Substitutions in a minibinder against chorismate–pyruvate lyase

Target, chorismate–pyruvate lyase from Mycobacteriaceae: MTECFLAGEEIHQLNRDLRILIATNGTLTRILGVVTGEEIAVQIIDQQIHPHDVDQWDQLSGGRILQRRVLLKGRTSGRRFVGAESLVAVDLLPPTIAADLTSTSAPIGEIMAASRLETFKEPADIWVAESPDWLAAATDQAPQERTVSRRYRIILDGQPVIVITEYFLDFETTAS

Starting binder: HISPAQARAESRLMDQFLEKMEQLIRDTQQALAERGGDPERRAEIKRQYEEASQQLEDNFRQAINEVKRRAQ

Predicted structure:
């Protein structure tokens, strides 16, 4: 399946809810709750810590990498709105922040926003592709062929320390 | 279940947020293209974007939540 990166003109043709979510900068979970009208629950699908392997984790500066995969679900409806994968260079973060990231189910964006760390979020890449196998397995559904996806990095002290990849499920893709 | 008046108010706020955020993104991209060769200037443009985008998101969240609160 070939990824298809979207330019601004193509993004303008997406459904308004997706355009709002894609336009957010860092606090997706809170805006998702606003857009959907319901409280959002986080379900951790899996979480692992890996040694740094330059071929697999080259988007991040060194050290061990926390990989966390979650579903963002409507607490009332049970609808699965977003699958998200986070890669975190835990050895580059203050120990208390790293502990919060590894020991709680709180959204990473909220933990980072609540910290006093001076970080920058790079402009996101937006594309459409088939959803990843882990997400199909987690939702017990066939892979979604055309999933709007977003990826961005969080930079601390000039170093990429977090990569977030978000897959937007259960949204109408185009404005009707 | 929301009223037509609530739906229109929320829709207006969503449209306003999109317009402002998309304009901010365009302005930031233009600034980076014009002045982003200097690392110090690039960092300042990014910092301004982070501050402005966070303010827009906070305003949007607060405005929508107020519309929902009044409707309850």
């Amino acid at each position: 399946m070939t990824e298809c990166f979207l330019a601004g003109e193509e993004i303008h043709q997406l459904n308004r809810d997706l355009r709002i979510l894609i336009a957010t900068n860092g606090t997706l979970t809170r805006i998702l709750g606003v857009v959907t009208g319901e409280e959002i629950a986080v379900q951790i699908i899996d979480q692992q810590i890996h040694p740094h392997d330059v071929d697999q984790w080259d988007q991040l500066s060194g050290g061990r990498i926390l990989q966390r995969r979650v579903l963002l679900k409507g607490r009332t409806s049970g609808r699965r709105f977003v699958g998200a994968e986070s890669l975190v260079a835990v050895d580059l973060l203050p120990p208390t922040i790293a502990a919060d990231l590894t020991s709680t189910s709180a959204p990473i964006g909220e933990i980072m926003a609540a910290s006093r760390l001076e970080t920058f979020k790079e402009p996101a890449d937006i594309w459409v592709a088939e959803s990843p196998d882990w997400l199909a397995a987690a939702t017990d559904q066939a892979p979604q062929e055309r999933t709007v996806s977003r990826r961005y990095r969080i930079i601390l002290d000039g170093q990429p320390v977090i990569v977030i990849t978000e897959y937007f499920l259960d949204f109408e893709t185009t404005a009707s | 279940h929301i009223s037509p008046a609530q739906a229109r108010a929320e829709s207006r706020l969503m449209d306003q947020f999109l317009e402002k955020m998309e304009q901010l993104i365009r302005d930031t991209q233009q600034a980076l293209a014009e002045r982003g060769g200097d690392p110090e200037r690039r960092a300042e443009i990014k910092r301004q974007y982070e501050e402005a985008s966070q303010q827009l998101e906070d305003n949007f969240r607060q405005a929508i939540n107020e519309v929902k609160r009044r409707a309850q």

Every structure and binding outcome described here is a computational prediction rather than a measurement.

1. Problem: Is the binder substitution D15L beneficial, detrimental or neutral? Solution: Detrimental, by prediction. In the starting design, D15 on helix 1 forms a salt bridge with target R16. Leucine has no charge to offer the arginine, and the mutant cannot be placed reliably on the target, which suggests that this pairing helps hold the helix. The starting sequence remains the working design.

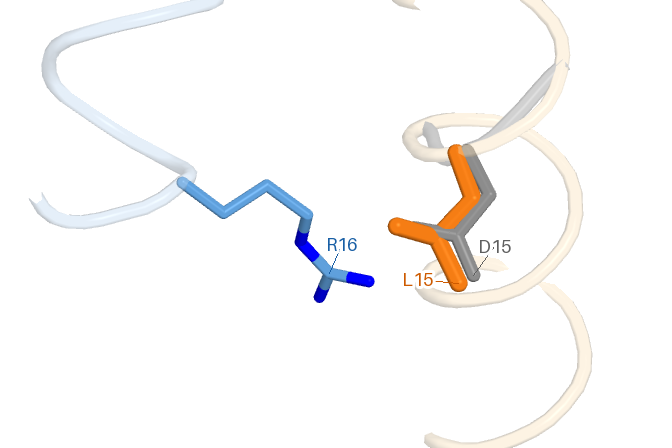
D15L overlaid on the earlier design's pose, with the old side chain gray, the new one orange and target R16 blue. These views use one predicted model apiece and draw its polar contacts as dashes; the discussion ignores those that don't recur across predictions.

2. Problem: Does R61E improve complementarity with the target? Solution: Yes, predicted binding improves greatly. R61 on helix 2 lies against target R30, putting positive charges side by side. Glutamate forms a salt bridge with that arginine and also touches target V34, while binder E57 gains its own bridge to R30 and a contact with target I31. Turning repulsion into attraction probably explains the gain. R61E enters the working design.

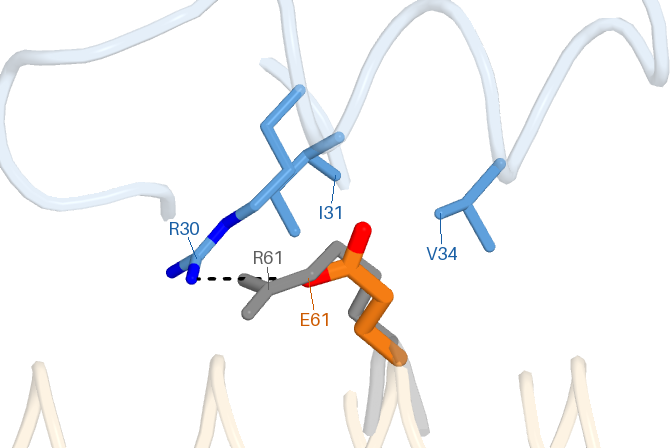
R61E with target R30, I31 and V34.

3. Problem: How would you characterise the binding outcome of R26Q/F60W? Solution: Severely impaired, according to the prediction. R26 on helix 1 only grazes target H12, whereas F60 on helix 2 rests against target I31 and V34. The mutant has no dependable binding mode. Tryptophan may be too bulky for that hydrophobic patch, but the substitutions are not tested separately. Neither is kept.

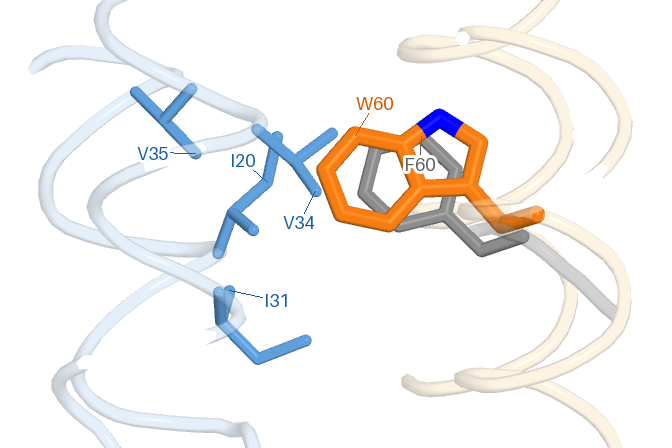
F60W with target I20, I31, V34 and V35.

4. Problem: Is the E61D mutant better, worse or tied with the working design? Solution: Far worse in predicted binding. Aspartate preserves the salt bridge to target R30 but, being a methylene shorter, loses the packing that glutamate makes against target R30 and V34. This position seems to need reach as well as negative charge, and E61 stays.

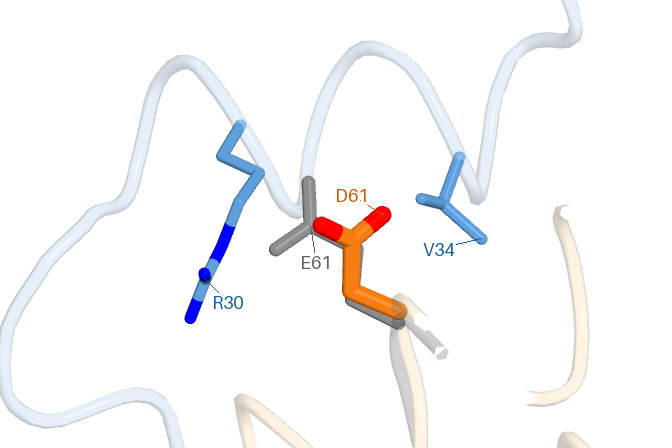
E61D with target R30 and V34.

5. Problem: Which label fits S11E: beneficial, detrimental or neutral? Solution: Neutral, as computed. S11 on helix 1 hydrogen-bonds to target R16. Glutamate replaces that bonding with a salt bridge, while binder S53 loses its packing against target N25. One polar interaction apparently substitutes for another of similar worth, and the working design keeps serine.

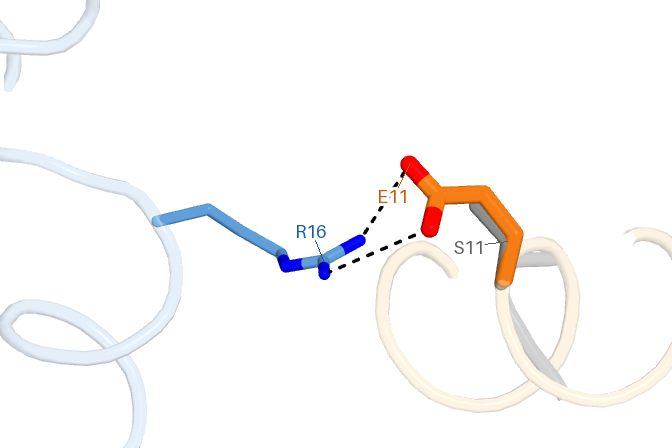
S11E with target R16.

6. Problem: Does E57K/D58H make a better match to the target? Solution: No, modelled binding worsens sharply. Binder E57 and D58, neighbours on helix 2, both form salt bridges with target R30, and both bridges disappear. Lysine still lies against target T24 and I31, exchanging a hydrogen bond to the backbone of target N25 for one to that of T27. Histidine finds no stable partner. Removing acids from around the arginine is the likely cost, and both substitutions are dropped.

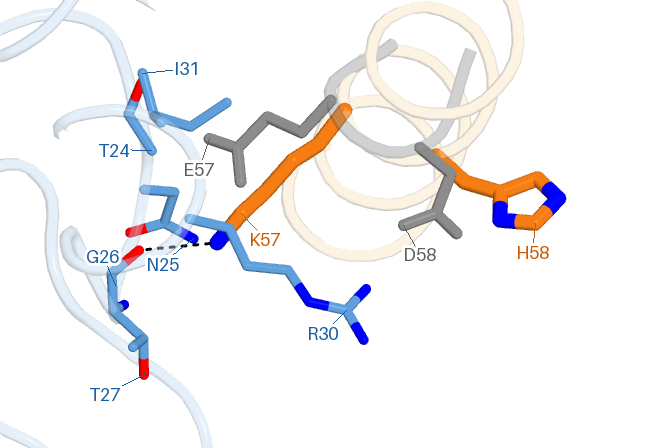
E57K/D58H with target T24, N25, G26, T27, R30 and I31.

7. Problem: What does D58R do to binding? Solution: It impairs predicted binding. The aspartate's bridge to target R30 is lost, and the new arginine makes no lasting contact. Binder E57 also loses its bridge to R30, and E61 its contact with target V34, although E50 gains packing against target F120. A positive charge here appears to unsettle the neighbouring acids. D58 stays.

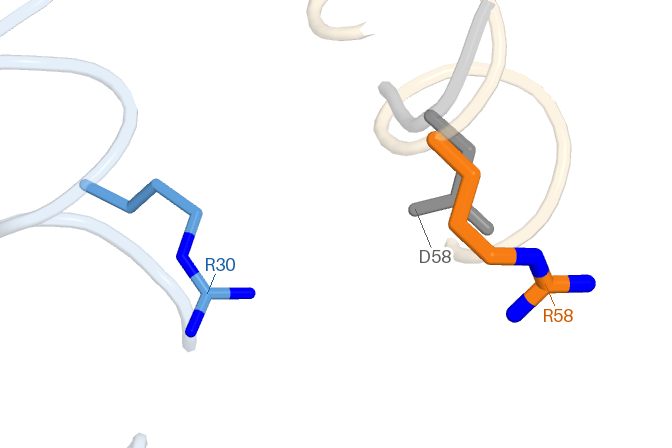
D58R with target R30.

8. Problem: How would you tag I64V: better, worse or tie? Solution: A predicted tie. Isoleucine and valine at this helix 2 position both rest against target V34. Both are branched and hydrophobic, and the extra carbon of isoleucine seems to add little. The working design retains I64.

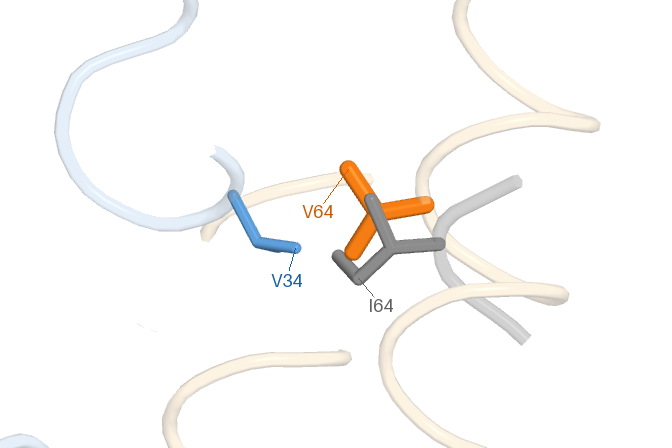
I64V with target V34.

9. Problem: Is M21I/K68R beneficial, detrimental or neutral? Solution: Beneficial to computed binding. On helix 1, isoleucine touches target A23 just as methionine does. On helix 2, K68 merely brushes target G37, whereas arginine, with its longer reach and guanidinium group, hydrogen-bonds to the backbone of target V34. That bond is a plausible contributor, but neither substitution can be credited alone. Both join the working design.

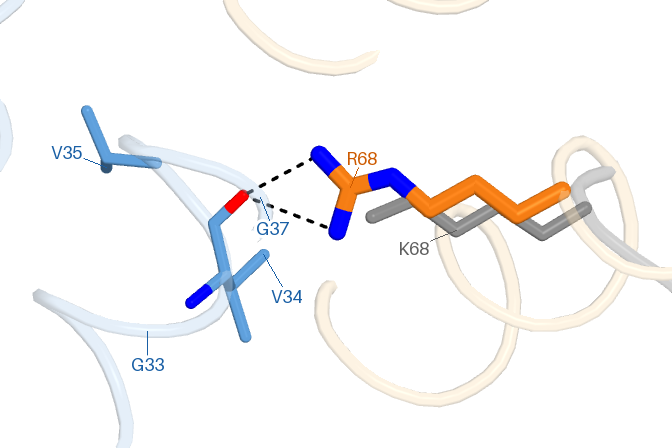
K68R with target G33, V34, V35 and G37.

10. Problem: Does S11Y/L18M improve the fit at the interface? Solution: No, binding is predicted to be much weaker. In the working design, S11 hydrogen-bonds to target R16, and L18 sits against target R19 and I20. The mutant's placement is too uncertain for its contacts to be read. A bulky ring replacing serine, a flexible chain replacing leucine, or both could disturb helix 1. Neither is carried forward.

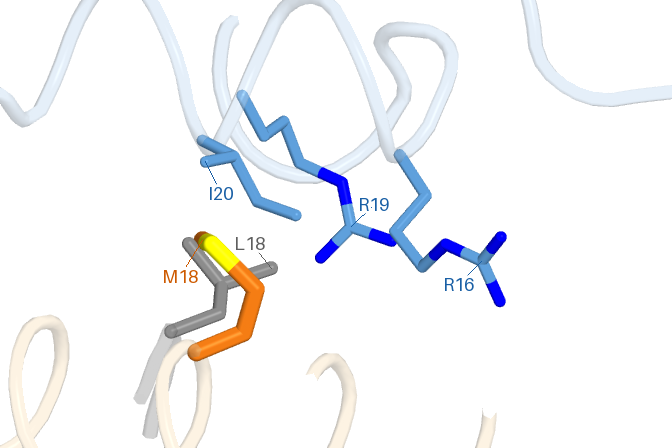
L18M with target R16, R19 and I20.

11. Problem: How would you describe binding after E50D/E57I? Solution: Greatly impaired in the model. E50 on helix 2 hydrogen-bonds to target N25 and the backbone of target K121, while the shorter aspartate scarcely reaches target T119. Isoleucine at 57 keeps the packing against target T24 and I31 but forfeits the bond to the N25 backbone and the bridge to R30. Binder Y49, S53 and F60 lose contacts too. The polar network around target N25 seems to weaken, though the blame cannot be apportioned. The working design is unchanged.

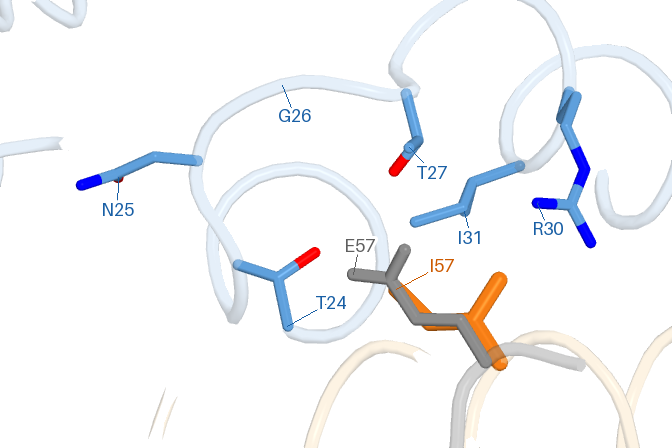
E57I with target T24, N25, G26, T27, R30 and I31.

12. Problem: Does E50R/E57K come out better, worse or tied? Solution: Far worse, by prediction. The glutamates it removes supply hydrogen bonds to target N25 and K121 and a salt bridge to target R30. With basic residues in their place, no trustworthy arrangement of the complex emerges. Repulsion from the target's positive charges is a reasonable guess, and neither substitution is adopted.

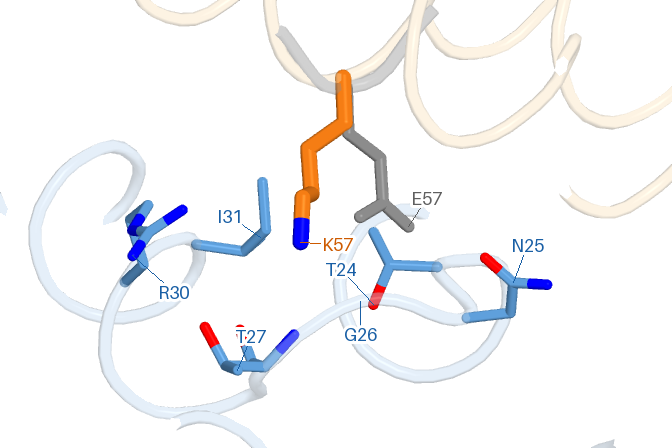
E57K with target T24, N25, G26, T27, R30 and I31.

13. Problem: Would you call I25N/E50N beneficial, detrimental or neutral? Solution: Beneficial to predicted binding. At binder position 25, on helix 1, asparagine replaces packing against target A23 with a hydrogen bond to its backbone. N50 keeps the bond to target N25 and switches backbone partners from target K121 to T119. Binder F17, Q29 and Y49 gain contacts with target T24, P123 and F120 respectively, while F60 leaves target I31. Neutral amides may let the helices settle against these loops, but the gain belongs to the pair. Both enter the working design.

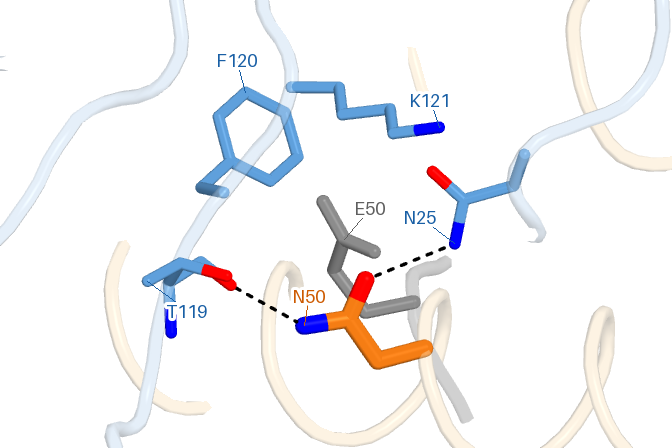
E50N with target N25, T119, F120 and K121.

14. Problem: Does E57W improve complementarity at the interface? Solution: No, computed binding worsens. In the current working design, E57 hydrogen-bonds to the backbone of target N25 and G26 and touches I31. Tryptophan spreads across target T24, R30, I31 and V34 without those bonds. Binder D58 loses its bridge to R30, and Y49 and S53 lose some packing. Broader surface contact apparently fails to repay the polar losses, so E57 stays.

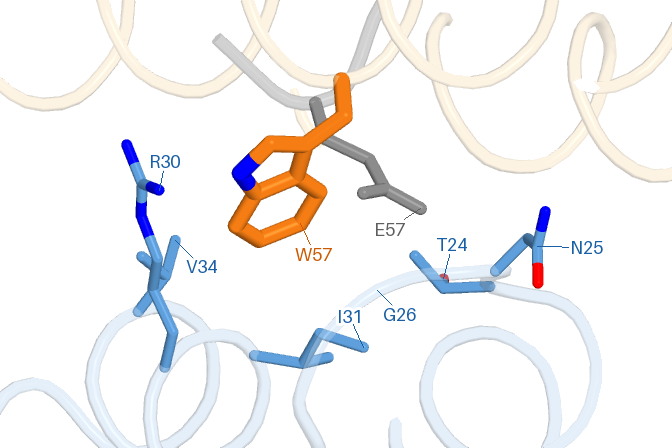
E57W with target T24, N25, G26, R30, I31 and V34.

15. Problem: What is the binding outcome of F17W? Solution: Binding is expected to be badly impaired. F17 on helix 1 lies against target I20 and T24, and tryptophan retains only I20. Binder M14 loses touch with target V35, although F60 regains target I31. The larger ring may shift the surrounding hydrophobic packing. F17 is retained.

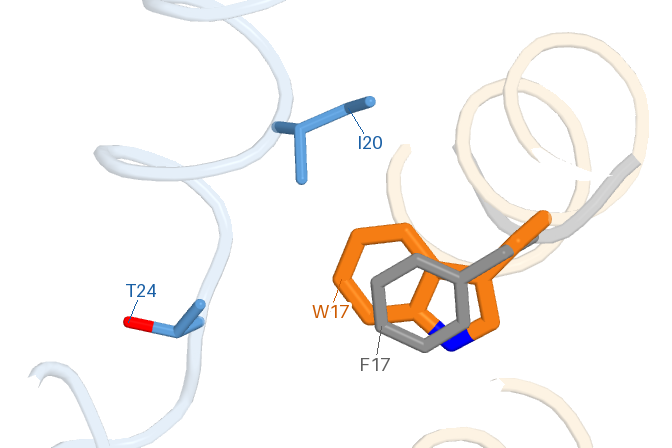
F17W with target I20 and T24.

The best design of the series carries M21I/I25N/E50N/R61E/K68R. It is predicted to bind far better than the starting design, and its interface is modelled with confidence.

Final binder: HISPAQARAESRLMDQFLEKIEQLNRDTQQALAERGGDPERRAEIKRQYNEASQQLEDNFEQAINEVRRRAQ

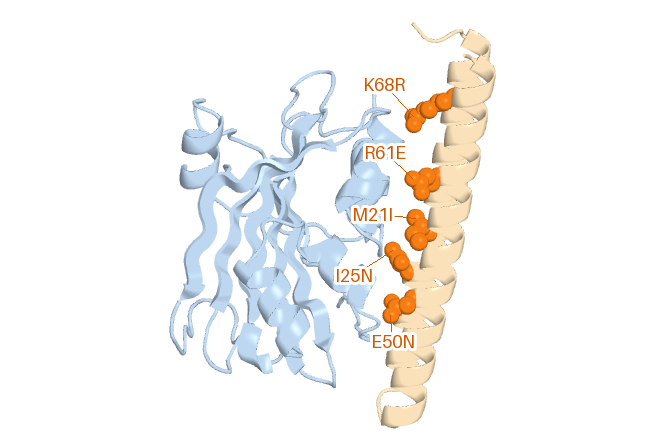
The final complex, with the target pale blue, the binder pale orange and the side chains that differ from the start as orange spheres.

What, then, does this target want? On helix 2, the predictions favor acids around target R30. Glutamate at binder position 61 is the clearest case, long enough both to pair with the arginine and to reach target V34. They also favor aspartate at 58 for its salt bridge, and glutamate at 57 for its bonds to the target's loop backbone. On helix 1, they favor aspartate at 15 facing target R16, with either serine or glutamate at 11.

The modelled hydrophobic contact comes from binder M14, F17 and L18 around target I20, and from F60 and I64 against target V34, where valine serves about equally at 64. Asparagines at binder positions 25 and 50 are favored as a pair, as is I21 with R68, and each pair brings new hydrogen bonding to the target backbone.

The predictions argue against positive charges near target R30, a shortened acid at 61, hydrophobic replacements for the acids at 15 and 57, and tryptophan at 17. Tryptophan at 60 is also suspect, though it appears only alongside another substitution.